User: The target is a four helix bundle protein from unclassified Luteitalea.

Target sequence: MLRTLGMGIVRTYQDLEVWQTSIELAVDITRLANQLPQSELYALGLQLRRAAISVPSNIAEGYGRSTRPEYVRFLRIARGSNAEVSSLLIIATRLGYLSEARAARTRETNDRIAAMLTRLLQTLEGR

Starting nanobody binder, numbered sequentially along the chain: DVQLQESGGGLVQAGGSLRLSCAASGSVDSLFLMGWWRQAPGKEREFVARIIPGIYAELADSVKGRFTISIDSAENTLALQMNRLKPEDTAVYYCFASDDSRYWGQGTQVTVSS

Backbone model:
Amino acid sequence: MLRTLGMGIVRTYQDLEVWQTSIELAVDITRLANQLPQSELYALGLQLRRAAISVPSNIAEGYGRSTRPEYVRFLRIARGSNAEVSSLLIIATRLGYLSEARAARTRETNDRIAAMLTRLLQTLEGR
Amino acid sequence: DVQLQESGGGLVQAGGSLRLSCAASGSVDSLFLMGWWRQAPGKEREFVARIIPGIYAELADSVKGRFTISIDSAENTLALQMNRLKPEDTAVYYCFASDDSRYWGQGTQVTVSS
Repeated sequence: MLRTLGMGIVRTYQDLEVWQTSIELAVDITRLANQLPQSELYALGLQLRRAAISVPSNIAEGYGRSTRPEYVRFLRIARGSNAEVSSLLIIATRLGYLSEARAARTRETNDRIAAMLTRLLQTLEGR
Repeated sequence: DVQLQESGGGLVQAGGSLRLSCAASGSVDSLFLMGWWRQAPGKEREFVARIIPGIYAELADSVKGRFTISIDSAENTLALQMNRLKPEDTAVYYCFASDDSRYWGQGTQVTVSS
């Protein structure tokens, strides 16, 4: 039985809050990576940028899919990349590249994305 | 297995309205996505509107502000309210649903005369 949904109308993946927040994070992380020591440019910095960019990319890819397994697949990739960002931020902080205060602000945004992805996945898989 | 049956198509003058319905039967509680696609003569099938239950609904740019998609819980049907119709909306409208598989209706003709 189908139910009336009290949902907002979207026109593109760009209207999704989780996508918008992940773009903000990707920009923030890219700026962070550019400030790392030169020795990290193609090491930690590259890994940070790749993981952060992957989050909104996979959200957008999943949005375009027409079956549940397809959508879930891309959202799970996004969630994995989101977790990778968290791990890399811990490394950067322990190496002294980020202050605890700076890391906390970025981690807060990353945690919001994680919560939104988990909620989406629960909705898609809880039926 | 989901079976889809469209109704509500017909002939209408430009500026008029129609309401399409899609009756879904079978394992409808497990559906992920329901929506409407359309195909004009000599053209490829194109997206019109969709609902992903519990998440969001999406409308194509060409119909936003004129069409509304909804689920009529009293009738257990997907509906497409089409207002301010234009001749370019003339097409066969197909109901679509999916879970792990994709399901299509047989289509209903909408003709908008000037």

All structures and binding effects here are computed estimates that experiments would have to confirm.

What does Ser98Gly do in the binder's CDR3?

Model: Ser98 hydrogen-bonds to the backbone of target Ser66. The mutant is predicted to bind worse and has no reliable pose. Losing the hydroxyl and loosening the loop could both contribute. The starting design remains the running best.

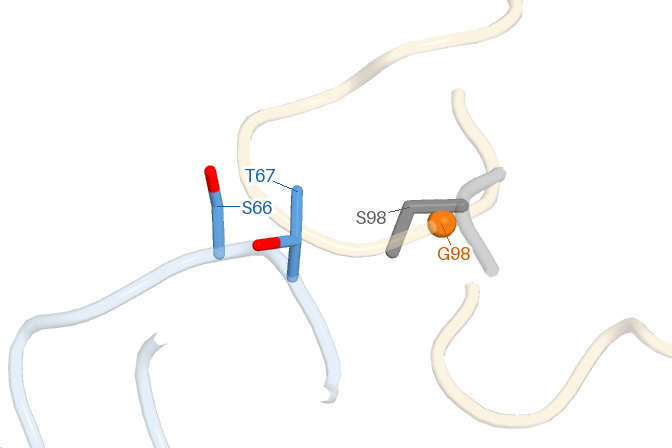
Ser98Gly is overlaid on the earlier pose near target Ser66 and Thr67, with old side chains gray, new ones orange and target residues blue. Throughout, dashed lines are the polar contacts of just the one model drawn; the text goes by what most predictions agree on, which may be fewer bonds.

User: What about Ser98Ile+Asp99Glu?

Model: Next to Ser98 and its bond to target Ser66, CDR3's Asp99 forms a backbone-to-backbone hydrogen bond with target Arg68. The pair is expected to hurt, and the mutant's placement is uncertain. Isoleucine has no hydroxyl and glutamate lengthens the acidic side chain, but their effects cannot be separated.

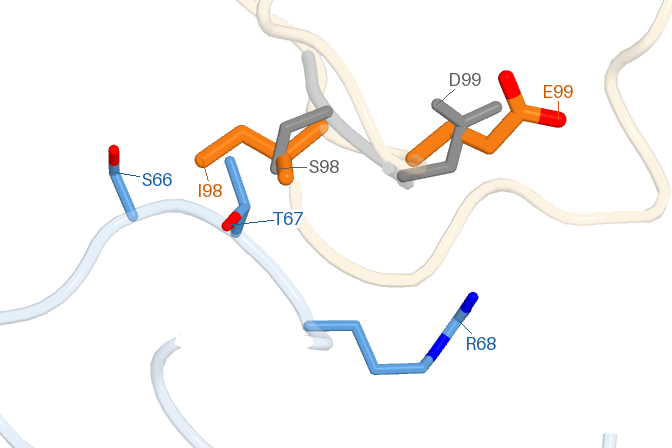
Ser98Ile+Asp99Glu is overlaid on the earlier pose beside target Ser66, Thr67 and Arg68.

User: And Leu33Tyr, in CDR1?

Model: Leu33 only grazes target Ser66. With tyrosine, the nanobody is expected to be a weaker binder. No dependable arrangement emerges, though a rigid ring may be too bulky here.

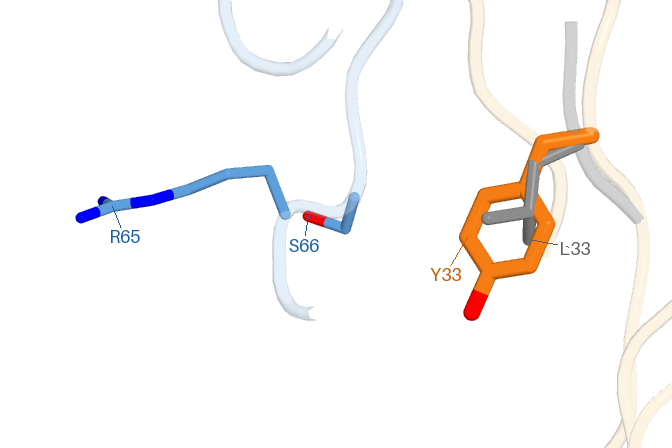
Leu33Tyr is superimposed on the earlier pose near target Arg65 and Ser66.

User: How does Gly54Lys fare in CDR2?

Model: Gly54 lightly brushes target Leu5, Met7 and Thr123. Lysine is predicted to stabilize the complex, so this mutant becomes the running best. It makes only faint contact with Met7 and Thr123, which leaves the gain unexplained.

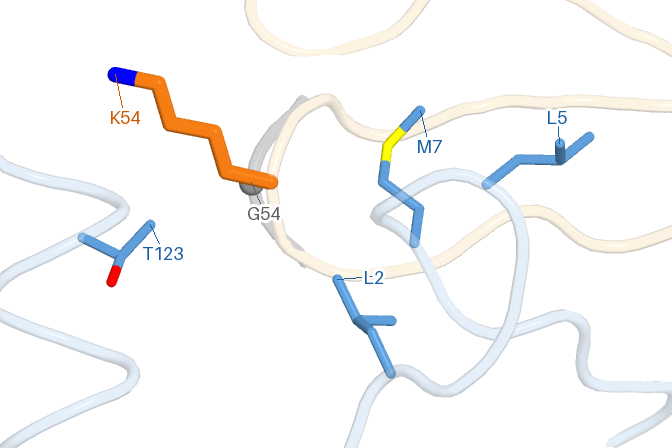
Gly54Lys is shown with target Leu2, Leu5, Met7 and Thr123.

User: What happens with Leu33Phe+Asp99Trp?

Model: Binder Leu33 lies at the fringe of target Arg65 and Ser66, while Asp99 bonds to the backbone of target Arg68. This mutant is predicted to bind far worse, with no trustworthy pose. Either ring could crowd this target loop, and tryptophan also removes a negative charge near an arginine.

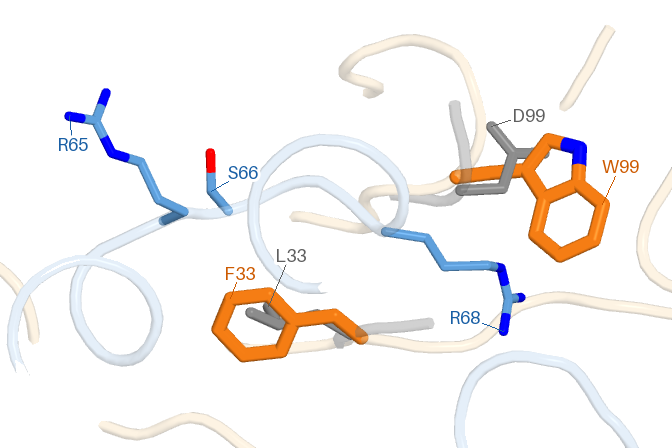
Leu33Phe+Asp99Trp is overlaid on the earlier pose by target Arg65, Ser66 and Arg68.

User: And Ser30Arg+Ala57Arg?

Model: CDR1's Ser30 has a backbone hydrogen bond with target Arg68, and CDR2's Ala57 pairs its backbone with those of target Gly8 and Val10. The substitutions are predicted to be very harmful together, and the binding geometry is unresolved. Positive charge near Arg68 or bulk beside the paired backbones might be responsible.

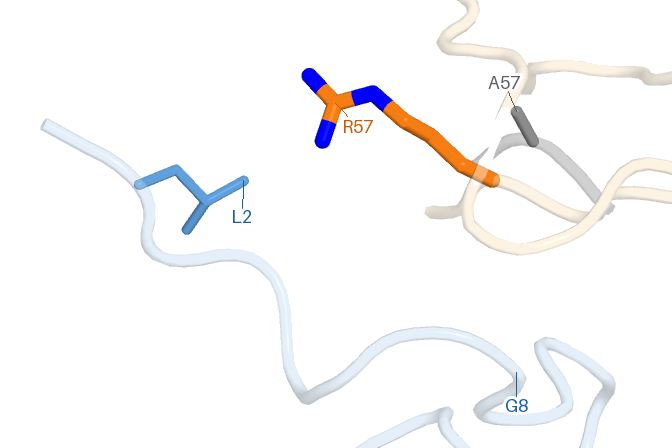
Ala57Arg is shown with target Leu2 and Gly8.

User: What does Leu59Ala+Arg102Lys change?

Model: CDR2's Leu59 rests against target Ile9. CDR3's Arg102 hydrogen-bonds to target Ser66, leans on Thr67 and forms a salt bridge with Glu70. The mutant is predicted to destabilize the complex. Ala59 just skims target Val10, and Lys102 retains only the Thr67 contact. Lysine probably cannot reproduce arginine's spread of hydrogen bonds, although the shorter side chain at 59 may also matter.

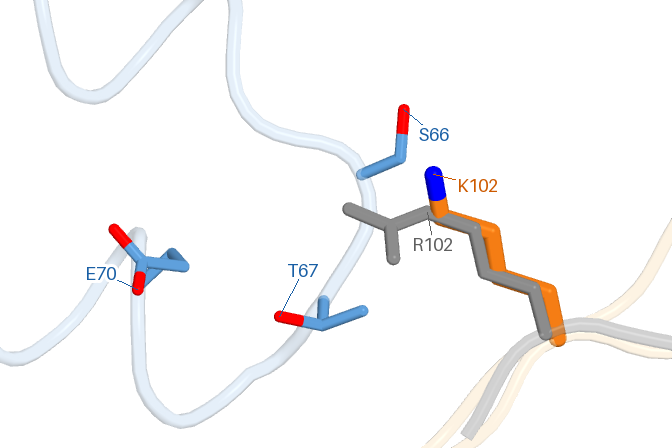
Arg102Lys is shown with target Ser66, Thr67 and Glu70.

User: How about Ala57Leu+Ser98Phe?

Model: Binder Ala57 bonds to the target backbone at Gly8 and Val10, and Ser98 does so at Ser66. The result is expected to be a much weaker binder, and it cannot be placed with confidence. Both small residues sit close to the target's main chain, where larger ones may not fit.

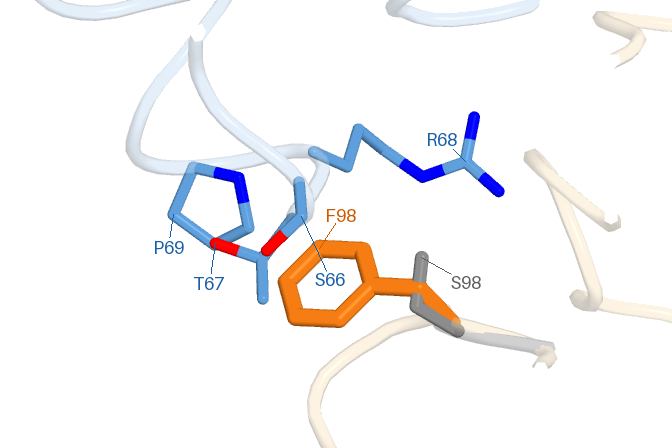
Ala57Leu+Ser98Phe is represented by Ser98Phe, overlaid on the earlier pose near target Ser66, Thr67, Arg68 and Pro69.

User: What about Ile55Leu+Asp100Glu?

Model: CDR2's Ile55 sits against Leu120, Thr123 and Leu124 on a target helix, and CDR3's Asp100 touches target Pro69. The pair is expected to help and joins Lys54 in the running best. Both new residues keep the same partners, while binder Leu33 settles against target Ser66 and Asp99 gains a salt bridge with target Arg68. A subtle reseating may explain the gain, but neither substitution can be credited alone.

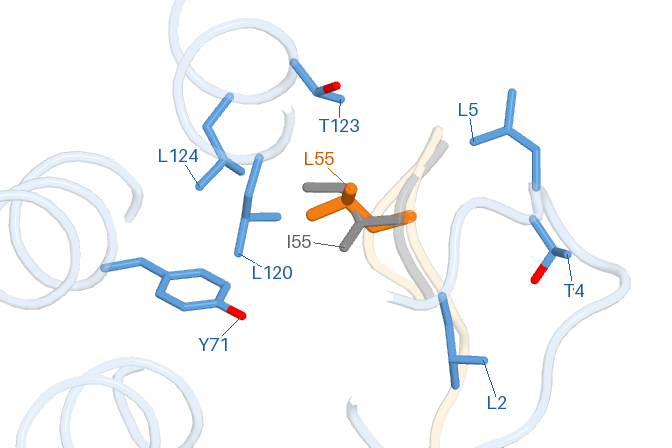
Ile55Leu is shown with target Leu2, Thr4, Leu5, Tyr71, Leu120, Thr123 and Leu124.

User: What does Pro53Leu do in CDR2?

Model: Pro53 hardly touches the target, just brushing Leu5. Leucine is predicted to destabilize the complex severely and finds no lasting contact. Binder Arg50 gains a hydrogen bond to target Arg65's backbone, but Glu58 loses its packing on target Val10, Leu59 leaves Ile9, and the Asp99 salt bridge with Arg68 disappears. Such scattered changes suggest that proline shapes the loop for its neighbors.

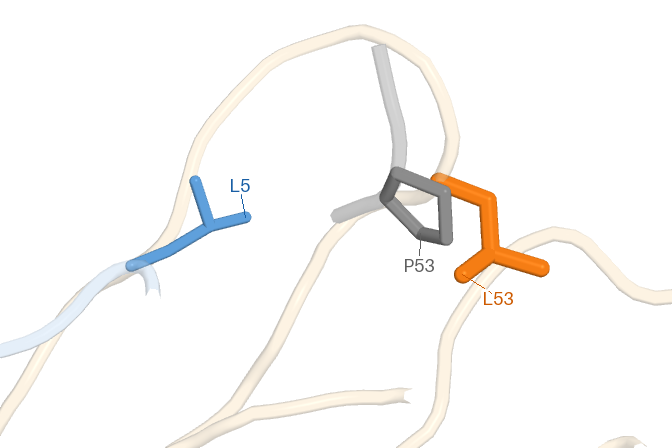
Pro53Leu is shown near target Leu5.

User: And Asp99Gln?

Model: Binder Asp99 now holds target Arg68 through both a backbone hydrogen bond and a salt bridge. Glutamine is expected to hurt greatly, and no convincing pose results. A neutral amide cannot form the salt bridge, so charge probably matters, and its extra length may too.

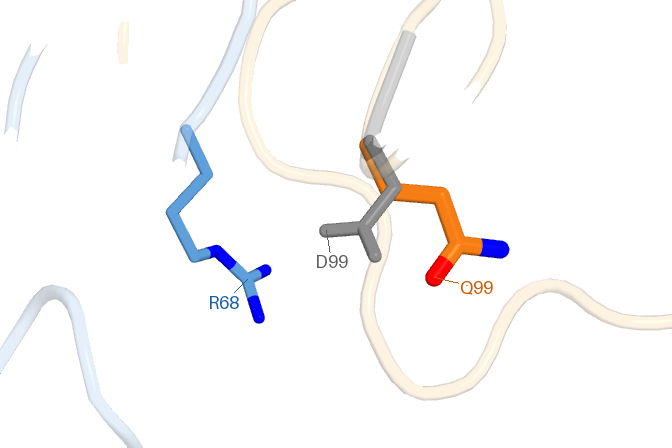
Asp99Gln is shown beside target Arg68.

User: How does Leu33Met fare?

Model: Binder Leu33 now nestles against target Ser66. The methionine mutant is predicted to bind better and becomes the running best. Met33 keeps that contact, while binder Leu59 loses touch with target Ile9. The contacts give no clear reason, though a flexible, unbranched chain may fit where tyrosine's ring does not.

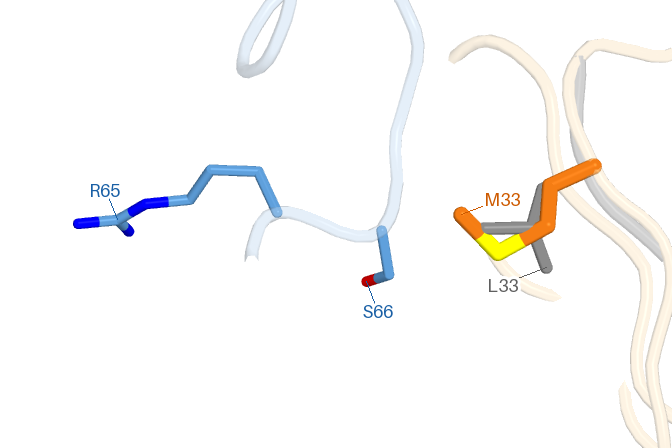
Leu33Met is shown with target Arg65 and Ser66.

User: What about Glu58Lys in CDR2?

Model: Glu58 lies against target Val10, Arg11 and Tyr63, and hydrogen-bonds to Tyr63. Reversing its charge is predicted to be harmful. Lys58 keeps Val10 and Arg11 and bonds to Arg11's backbone, and binder Leu59 regains target Ile9, but Tyr63 is lost. That loss, along with positive charge beside Arg11, probably outweighs the additions.

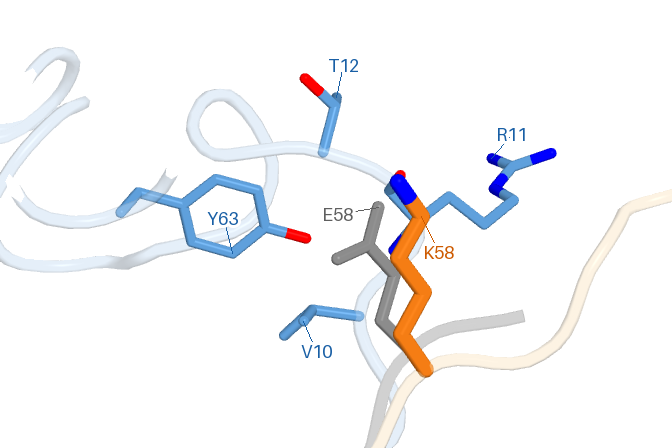
Glu58Lys is shown with target Val10, Arg11, Thr12 and Tyr63.

User: And Phe32Asn+Glu58Tyr?

Model: CDR1's Phe32 spans target Ser66, Thr67, Arg68, Tyr71 and Leu124, while Glu58 touches target Val10 and Arg11 and bonds to Tyr63. This mutant is predicted to bind much worse, and where it would sit is unclear. Asparagine offers far less packing surface and tyrosine lacks the carboxylate, so either could be costly.

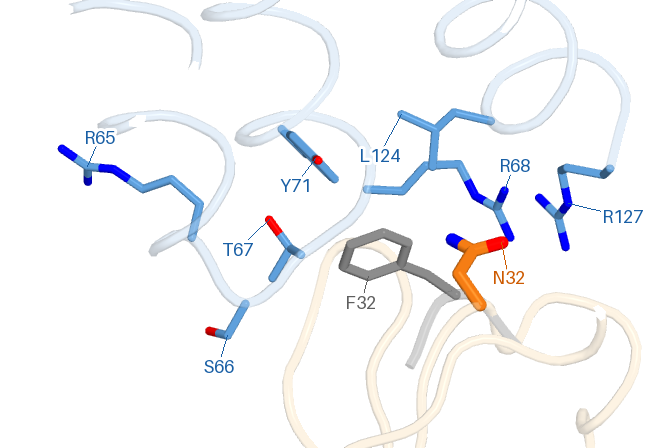
Phe32Asn is superimposed on the earlier pose among target Arg65, Ser66, Thr67, Arg68, Tyr71, Leu124 and Arg127.

User: What happens with Leu55Tyr?

Model: Binder Leu55 covers target Leu120, Thr123 and Leu124. Tyrosine is expected to make a weaker binder. Its ring contacts Leu16 and Leu120 but leaves Thr123 and Leu124. Binder Leu59 regains target Ile9, while Tyr56 loses its hydrogen bond to target Tyr71. This patch seems better suited to a compact aliphatic side chain.

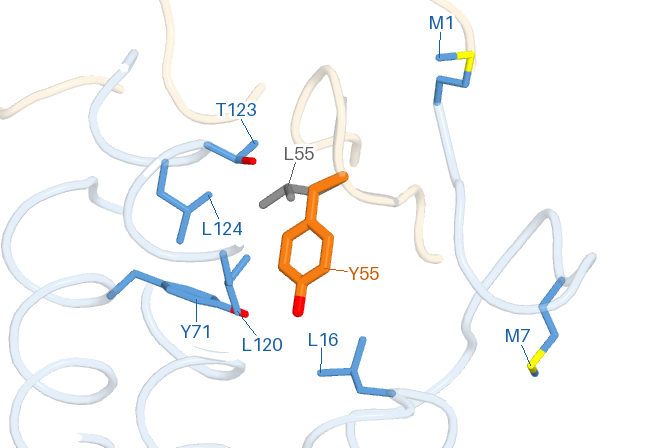
Leu55Tyr is shown with target Met1, Met7, Leu16, Tyr71, Leu120, Thr123 and Leu124.

User: How about Met33Ser+Ala57Trp?

Model: Binder Met33 rests on target Ser66, and Ala57 pairs with the target backbone at Gly8 and Val10. The combination is predicted to be highly harmful, leaving the pose undetermined. Serine may leave a gap, and tryptophan may obstruct the backbone pairing. Every enlargement of Ala57 fares badly, but each comes with another substitution.

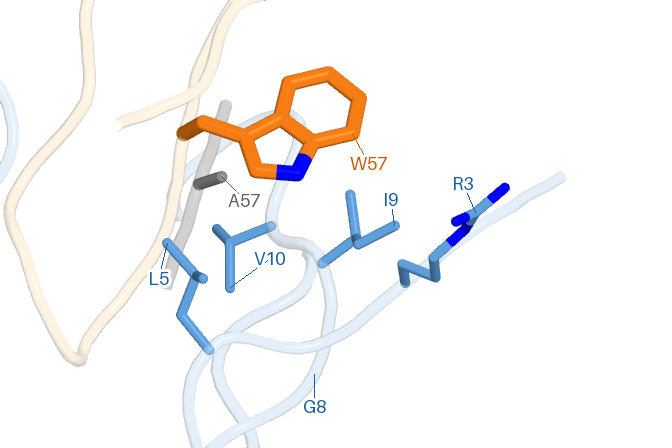
Ala57Trp is shown with target Arg3, Leu5, Gly8, Ile9 and Val10.

User: And Pro53Gly?

Model: Binder Pro53 has no persistent target contact in the running best. Glycine is expected to hurt, and it makes none either. Since both a larger and a smaller replacement fare worse, proline's rigid ring probably matters for CDR2's shape.

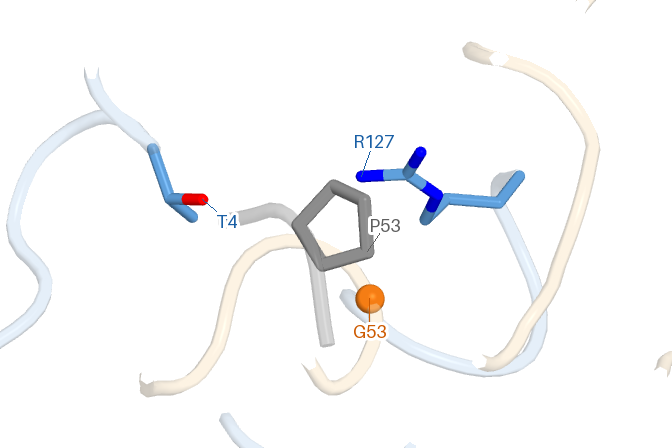
Pro53Gly is shown with target Thr4 and Arg127.

User: Which design comes out best, and what does this target want from a binder?

Model: The best carries Leu33Met+Gly54Lys+Ile55Leu+Asp100Glu. It is predicted to bind far better than the start, with moderate confidence in the modelled interface.

Final sequence: DVQLQESGGGLVQAGGSLRLSCAASGSVDSLFMMGWWRQAPGKEREFVARIIPKLYAELADSVKGRFTISIDSAENTLALQMNRLKPEDTAVYYCFASDESRYWGQGTQVTVSS

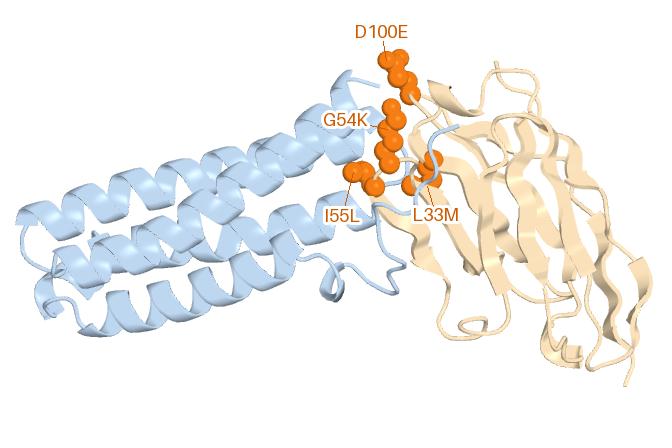
The whole final complex shows the target in pale blue, the binder in pale orange and the side chains that differ from the start as orange spheres.

Along the target stretch from Ser66 to Tyr71, the predictions favor precise polar contacts: binder Ser98 for Ser66's backbone, a short acidic residue at 99 for Arg68, and Arg102 for Ser66 and Glu70. Binder Phe32 supplies broad aromatic packing there, with flexible Met33 beside it and Glu100 on target Pro69.

In CDR2, they favor aliphatic Leu55 against target Leu120, Thr123 and Leu124, small Ala57 where the backbones pair, and acidic Glu58 by target Arg11 and Tyr63. Pro53 and Lys54 are preferred despite little direct contact. Binder Tyr56 also packs widely and Arg50 bonds to target Tyr63's backbone, though neither is varied.

The predictions argue against tyrosine at binder positions 33 and 55, replacing Pro53 or Ser98, neutralizing Asp99 and reversing Glu58's charge. Bulk at 57, shrinking Phe32 and lysine at 102 also look unfavorable, though that evidence comes only from paired substitutions.